# Reading the interface between a minibinder and a Dialister multidrug transporter

The target is a multidrug transporter from Dialister, and the sequence used may be a single domain of it.

Target sequence: MLFRGDPSEKDWQLFRKKIRGWQDAYMGKLVQEYMEILQKDVSASERFWTLEERIKKDRKNPGLIVEMSRRRLLSNLANLAAYGVIHKSDLEEFSDKMKKDIEEIMDYNGIDYK

Starting design: MTPAEELYQLFLDKTGDEEAAAIAVRLIEEGDEDAAYDTIVDASGHEPEELYVKHVALVVKYRLSQ

Structure prediction before any mutation:
Amino acid sequence: MLFRGDPSEKDWQLFRKKIRGWQDAYMGKLVQEYMEILQKDVSASERFWTLEERIKKDRKNPGLIVEMSRRRLLSNLANLAAYGVIHKSDLEEFSDKMKKDIEEIMDYNGIDYK
Amino acid sequence: MTPAEELYQLFLDKTGDEEAAAIAVRLIEEGDEDAAYDTIVDASGHEPEELYVKHVALVVKYRLSQ
């Protein structure tokens, strides 16, 4: 009673199945961007510290780390969508309630996902 | 208004309790979104439909501003 109930078992199992692939694909994008930083025509010191700052920023991104908690499922999916880790097509198999809630959250934030 | 101030105002509007609202905002700043939500539900005495969705929407807004 202190919190909205757990997500549907279907949605939870879908998330567990997909999250590692989503995170790995997103990390692949980040690795490409890191290589571009390291290839810039500037000093080695500047490239090192620019990369360190970028990784520090990226550590806050849910595409890298999420808490595997049923109660956080809506929040995790919403943050993954908001940060561009997943898109509307990635949620097609999820329940209608989950998809509706995510769309409402994206609309509230003015985020055009998909 | 900053996202943290929007969160505080939402929570204050739902609870009428400045201390609960402040605690909930701090918990979100610490990354404990579930504890923040539980704080608001406890202080308001009920869980209205769609409160959780709106709570998540504001937490997303807060995270994007960081």

This 66-residue minibinder sits mainly on its fourth helix. Its Tyr52, Val53, Val56, Ala57, Leu58, Val60, Arg63 and Leu64 cover a helical target surface that includes Leu74, Tyr83, Ile105 and Tyr108. Alongside, the binder's acidic Asp32, Glu33 and Asp34 meet target Arg72 and Ser75, and its loop residue Glu47 rests against target Phe3 and Arg4.

All structures and binding changes here are computed rather than measured, and reflect how a structure prediction model rates each variant's interface. Each variant alters the binder that ranks best so far, called the current lead.

## 1. E50S and R63I

Relative to the starting design, E50S with R63I makes the predicted interaction weaker. Binder Arg63 lies against target Asn79 and hydrogen-bonds through its backbone to target Tyr83, whereas isoleucine only touches Tyr83. Binder position 50 has no stable contact in either form, so R63I is the likelier cause.

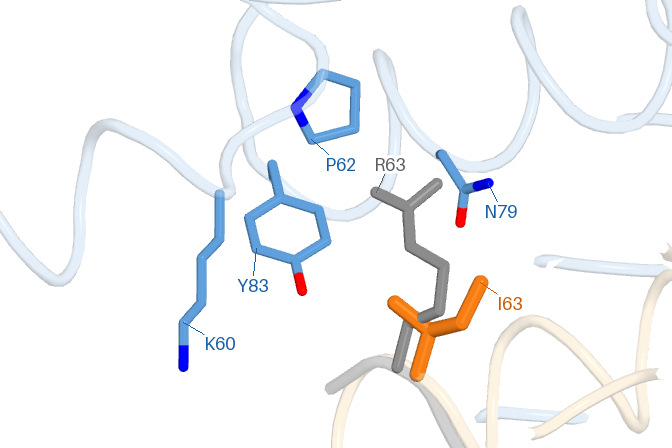
R63I beside target Lys60, Pro62, Asn79 and Tyr83, with the old side chain gray, the new one orange and target residues blue. Only one of the repeated predictions is pictured each time, with dashes for its possible hydrogen bonds; only those that persist from model to model count as bonds in the text.

## 2. V53A and A57D

Swapping in V53A and A57D is predicted to leave a far weaker binder, with no reliable placement on the target. In the lead, Val53 and Ala57 both meet target Ile105. Shrinking one probably removes nonpolar packing, while charging the other may force a carboxylate away from water.

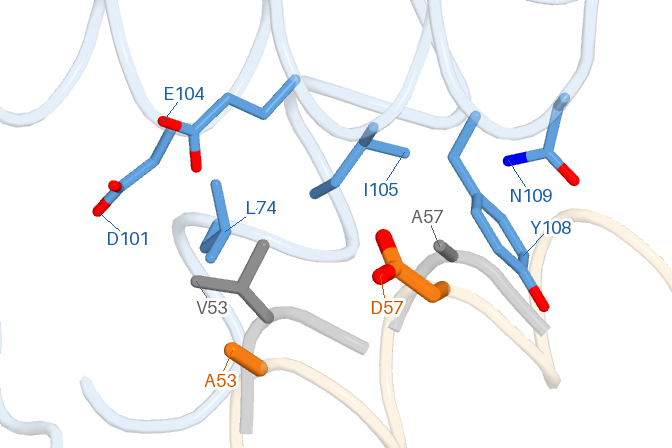
V53A and A57D with target Asp101, Ile105, Tyr108 and Asn109.

## 3. E33Q and V60Y

Built from the current lead, the E33Q and V60Y variant is modelled as the weaker binder. Binder Gln33 trades a hydrogen bond to target Ser75 for contact with target Arg72. On helix 4, Tyr60 leaves target Ala78 and Ile105 for Asn79, Ala82, Asn109 and Ile111, while binder Val53 and Arg63 lose contacts. The large ring may unseat its neighbours.

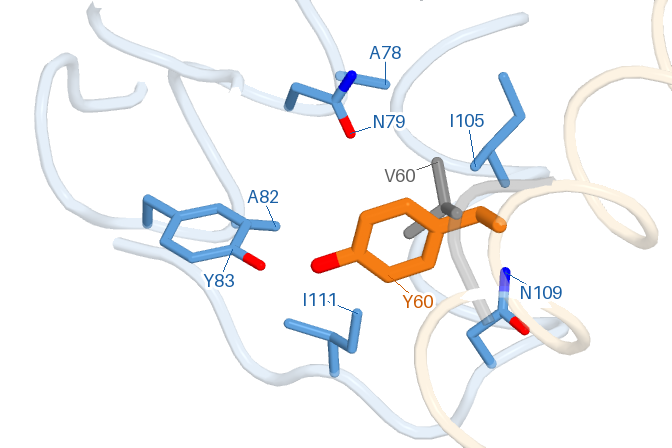
V60Y among target Ala78, Asn79, Ala82, Ile105, Asn109 and Ile111.

## 4. E47D and V56I

Against the current lead, E47D with V56I makes the computed interaction neither stronger nor weaker. Binder Ile56 keeps valine's partners, target Leu74, Ser75 and Ile105, so an extra carbon seems to fit. The shorter Asp47 lets go of target Phe3 and Arg4, perhaps offset by a new salt bridge from binder Glu49 to target Lys97. Neither change is kept.

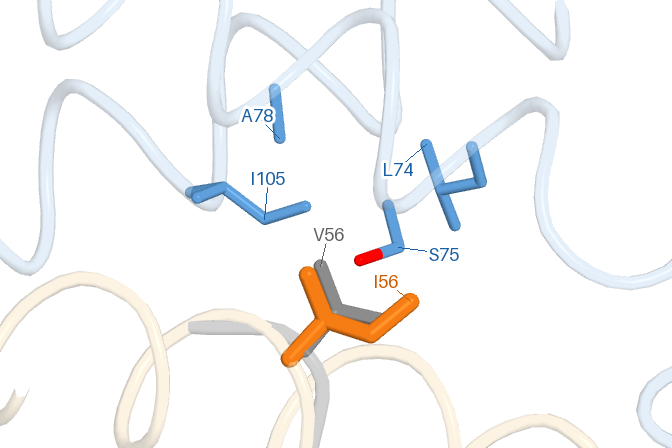
V56I against target Leu74, Ser75, Ala78 and Ile105.

## 5. E33D and L64F

Introducing E33D and L64F is expected to weaken binding. Binder Asp33, shorter than glutamate, loses the hydrogen bond to target Ser75. Near the end of helix 4, Phe64 exchanges target Tyr83 for Ile111, and binder Arg63 loses its hold on target Asn79 and Tyr83. Either disturbance could be responsible.

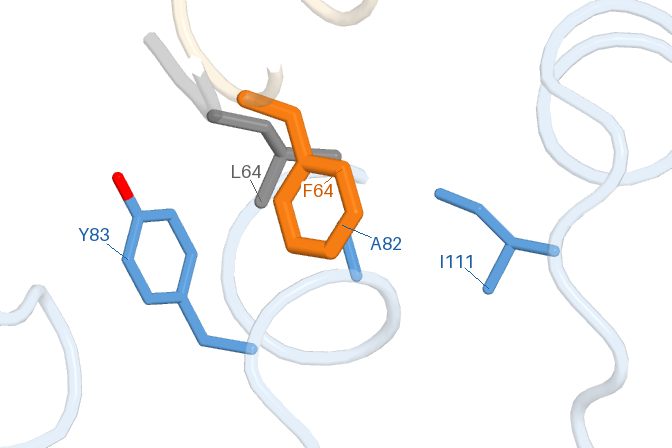
L64F near target Ala82, Tyr83 and Ile111.

## 6. D38Y and R63M

The D38Y and R63M variant is a weaker predicted binder than the lead. On helix 3, Tyr38 gains contact with target Phe3 and Arg71. Binder Met63 preserves the backbone hydrogen bond to target Tyr83 but no longer meets target Asn79. Adding an aromatic contact does not guarantee a better interface overall.

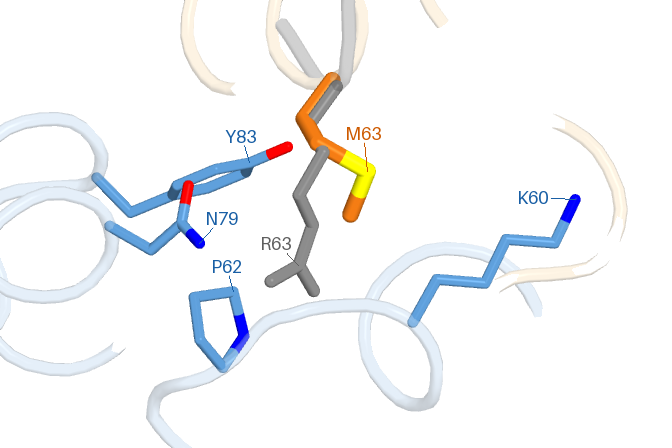
R63M with target Lys60, Pro62, Asn79 and Tyr83.

## 7. D34Y and V53Y

Compared with the lead, D34Y with V53Y weakens the modelled interaction. In the lead, Asp34 lies against target Arg72, and Val53 against target Asp101 and Ile105. Tyrosine may be too bulky at either site, but the variant's position is too uncertain to tell.

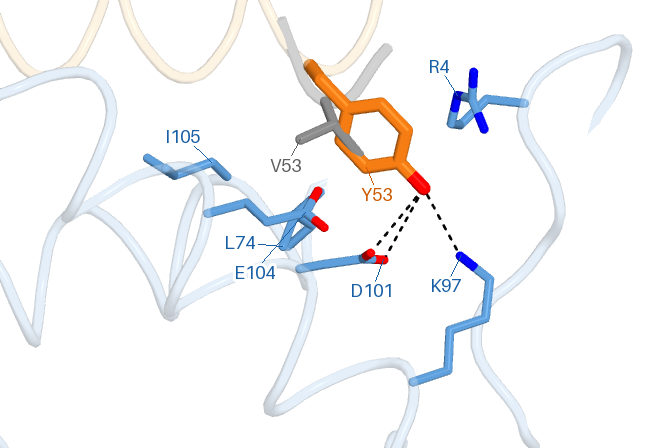
V53Y with target Leu74, Asp101, Glu104 and Ile105.

## 8. R63K and L64F

Swapping in R63K and L64F leaves a binder predicted to be weaker, and no dependable arrangement emerges. The original pair meets target Asn79, Ala82 and Tyr83. Lysine retains the charge but lacks arginine's broad, flat tip. L64F has now appeared in two weaker variants, so it is also suspect.

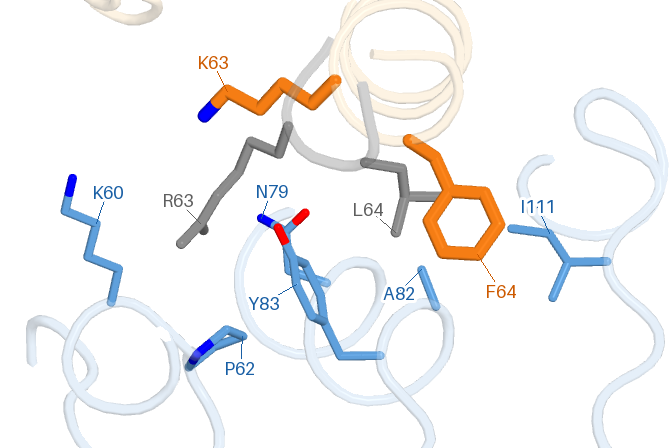
R63K and L64F near target Pro62, Asn79, Ala82, Tyr83 and Ile111.

## 9. I23R and D42E

Built from the starting design, the I23R and D42E variant is the stronger predicted binder and becomes the current lead. Neither position, on helices 2 and 3 respectively, holds a stable target contact before or after. Elsewhere, binder Asp34 gains packing with target Arg71 and binder Val41 with target Phe3, while helix 4 loses touch with target Ala78 and Ala82. The binder may settle differently, but the contacts do not explain the gain directly.

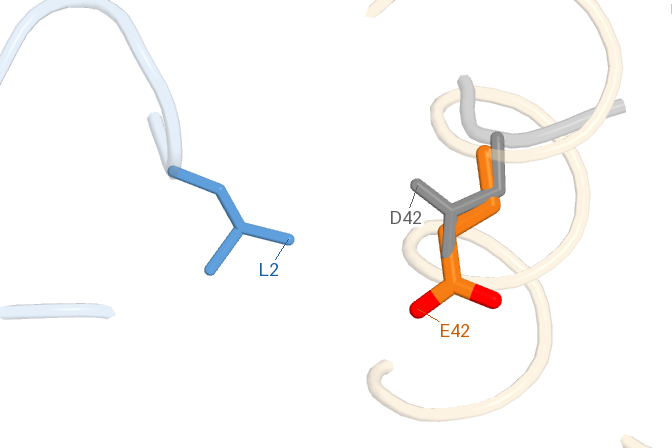
D42E with target Leu2.

## 10. V41Y and V56F

Relative to the new lead, V41Y with V56F makes the predicted interaction weaker. Binder Tyr41 still meets target Phe3. Binder Phe56, however, keeps only target Ser75, losing Leu74 and Ile105. A site that accommodates valine or isoleucine appears too tight for a ring.

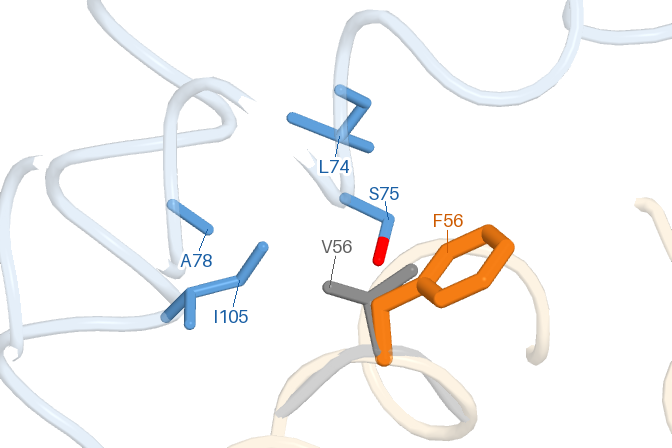
V56F beside target Leu74, Ser75, Ala78 and Ile105.

## 11. D38Y and E49Q

Putting in D38Y and E49Q is expected to give a weaker binder. In this lead, Asp38 forms a salt bridge with target Arg71, which is lost when Tyr38 merely grazes target Arg4. Binder position 49 makes only glancing contact either way, so the missing charge pair is the likelier explanation.

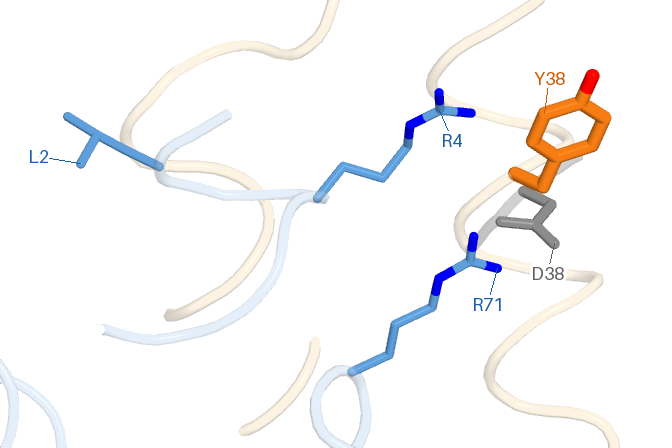
D38Y with target Leu2, Arg4 and Arg71.

## 12. D34E and E49N

The D34E and E49N variant is computed to bind more weakly than the lead. Binder Asp34 forms salt bridges with target Arg71 and Arg72, plus a backbone hydrogen bond to Arg71. Glu34 touches both but loses that hydrogen bond and the Arg72 bridge. New contacts, including a hydrogen bond from binder Asn49 to the backbone of target Gly5, apparently fail to compensate. Length seems to matter as well as charge.

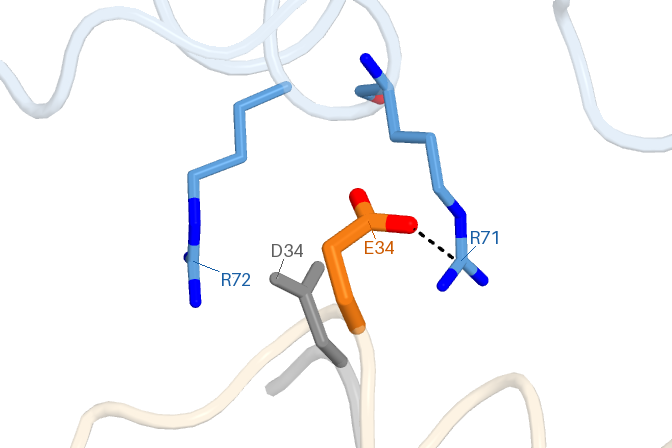
D34E beside target Arg71 and Arg72.

## 13. D34F and E47M

Against the current lead, D34F with E47M weakens the modelled interaction. Binder Phe34 rests on target Arg72 but cannot form salt bridges. In the binder's loop, Met47 gives up glutamate's hydrogen bonds to the backbone of target Phe3 and Arg4. Both changes put nonpolar groups where the target offers polar partners.

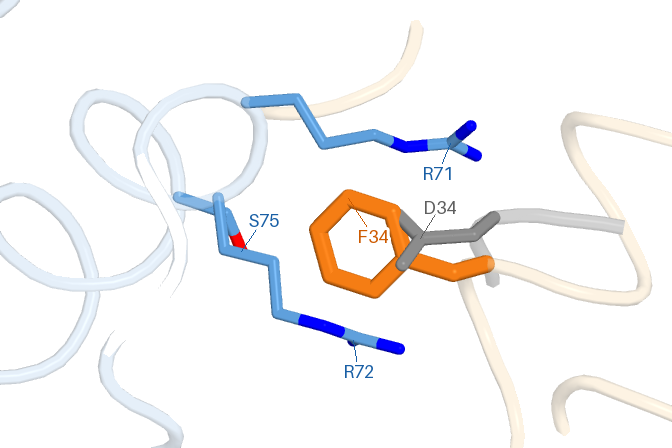
D34F with target Arg71, Arg72 and Ser75.

## 14. T15S and Y52L

Swapping in T15S and Y52L is predicted to give a stronger binder, and both are carried forward. On helix 4, Leu52 stays against target Leu74 while losing tyrosine's hydrogen bond to the backbone of target Arg71. Binder position 15 has no stable target contact. A compact aliphatic group may fit better at 52, though the contacts show no clear gain and neither change is tested alone.

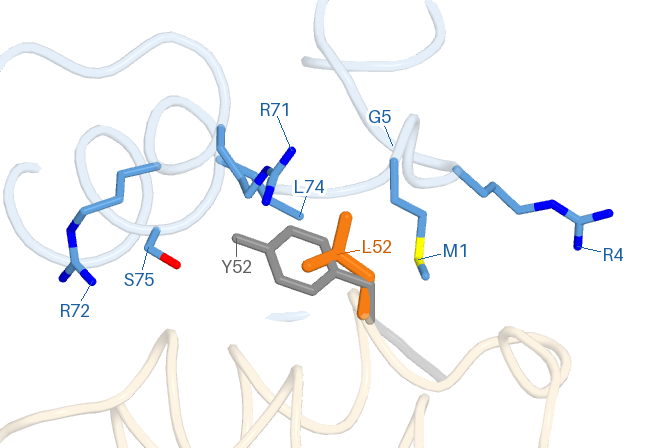
Y52L among target Arg4, Gly5, Arg71 and Leu74.

## 15. K61L and R63L

Built from this lead, the K61L and R63L variant is by far the weaker predicted binder. Binder Lys61 brushes target Tyr108 and Asn109, and Leu61 only the latter. Binder Leu63 removes a like-charge approach to target Arg72 and makes a backbone hydrogen bond to target Tyr83. These contacts do not account for so large a loss.

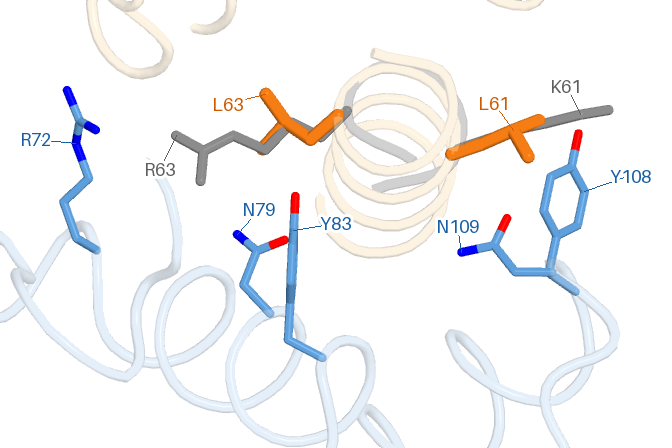
K61L and R63L with target Arg72, Asn79, Tyr83, Tyr108 and Asn109.

## 16. E33W and A57W

Relative to the lead, E33W with A57W makes the computed interaction far weaker, leaving no trustworthy bound structure. Binder Ala57 nestles against target Ile105 and Tyr108, its backbone hydrogen-bonded to target Asn109, so tryptophan probably has no room. E33W also removes the charge that pairs with target Arg72.

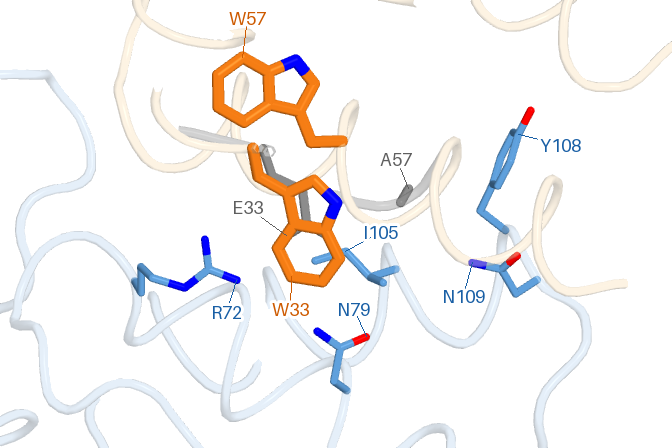
E33W and A57W laid onto the earlier design's pose, with target Arg72, Asn79, Ile105, Tyr108 and Asn109.

## 17. E33Q and V53L

Introducing E33Q and V53L is expected to strengthen binding, and this variant takes the lead. Binder Gln33 replaces the salt bridge to target Arg72 with packing and hydrogen-bonds to target Ser75. Binder Leu53 keeps target Asp101, Glu104 and Ile105 as partners, perhaps filling the space better. Helix 4 also gains contacts with target Tyr108, Asn79 and Lys60. E33Q appeared in the weaker variant 3, so its value may depend on context.

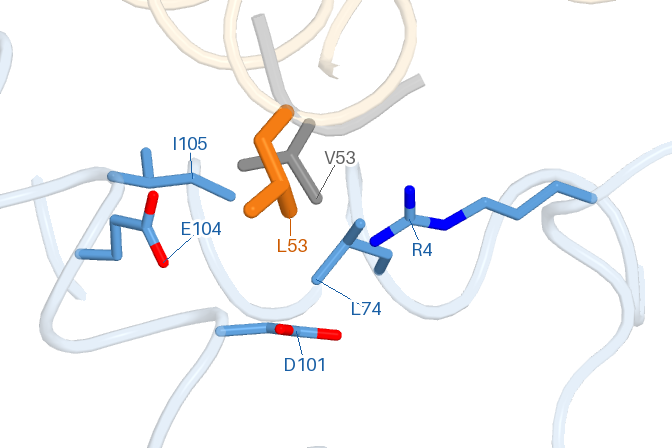
V53L against target Leu74, Asp101, Glu104 and Ile105.

## 18. Q33L and R63I

The Q33L and R63I variant is modelled as a much weaker binder than the lead, with no settled position. Leucine cannot reproduce the hydrogen bond from binder Gln33 to target Ser75, nor isoleucine the one from binder Arg63 to the backbone of target Lys60. Losing these polar links plausibly loosens both helices.

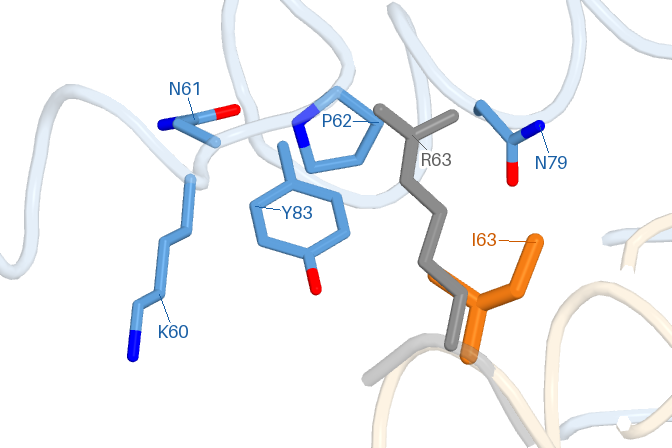
R63I near target Lys60, Asn61, Pro62, Asn79 and Tyr83.

## 19. D38E and A57L

Compared with the lead, D38E with A57L makes the predicted interaction far weaker, and the binder cannot be placed reliably. Binder Glu38 retains the charge that pairs with target Arg71, though with a longer reach. Crowding of target Ile105 and Tyr108 by binder Leu57 seems the likelier problem, given the other replacements of this alanine.

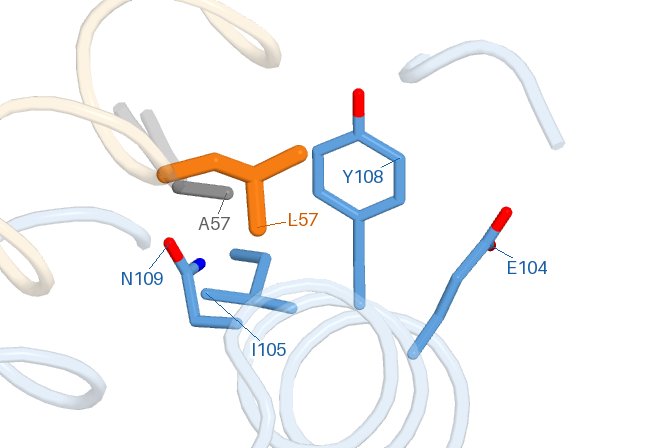
A57L with target Glu104, Ile105, Tyr108 and Asn109.

## What the predictions favor

The best design is variant 17, which carries T15S, I23R, E33Q, D42E, Y52L and V53L. It ranks far above the start, and its interface is predicted with confidence.

Final design: MTPAEELYQLFLDKSGDEEAAARAVRLIEEGDQDAAYDTIVEASGHEPEELLLKHVALVVKYRLSQ

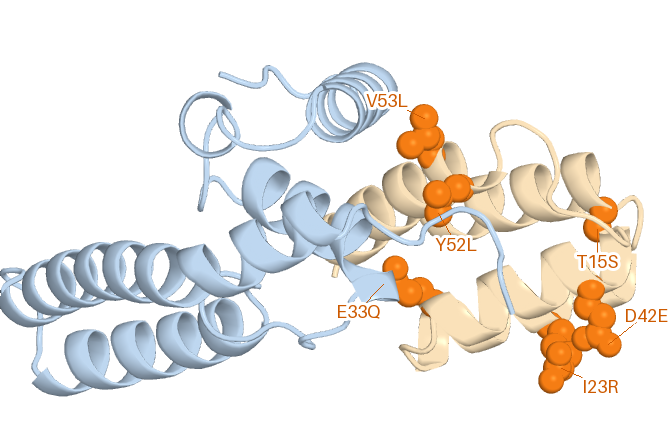
The final complex, with the target pale blue, the binder pale orange and side chains that differ from the start as orange spheres.

The predictions favor a fourth helix that lies close against target Leu74, Ile105 and Tyr108 through modest aliphatic side chains: leucine at binder positions 52, 53 and 58, valine or isoleucine at 56, and alanine at 57. Every variant replacing that alanine ranks far worse. Further along, binder Val60, Arg63 and Leu64 cover the target surface from Ala78 to Tyr83, and every variant lacking the arginine falls behind.

Facing target Arg71 and Arg72, the predictions favor short acidic side chains at binder positions 34 and 38. Binder Gln33 reaches target Ser75, and binder Glu47 holds the target loop at Phe3 and Arg4.

They disfavor aromatic replacements along helix 4, anything larger than alanine at 57, and nonpolar substitutes for the binder's polar contacts. Because the changes come in pairs, these preferences are inferences, firmest where several variants agree.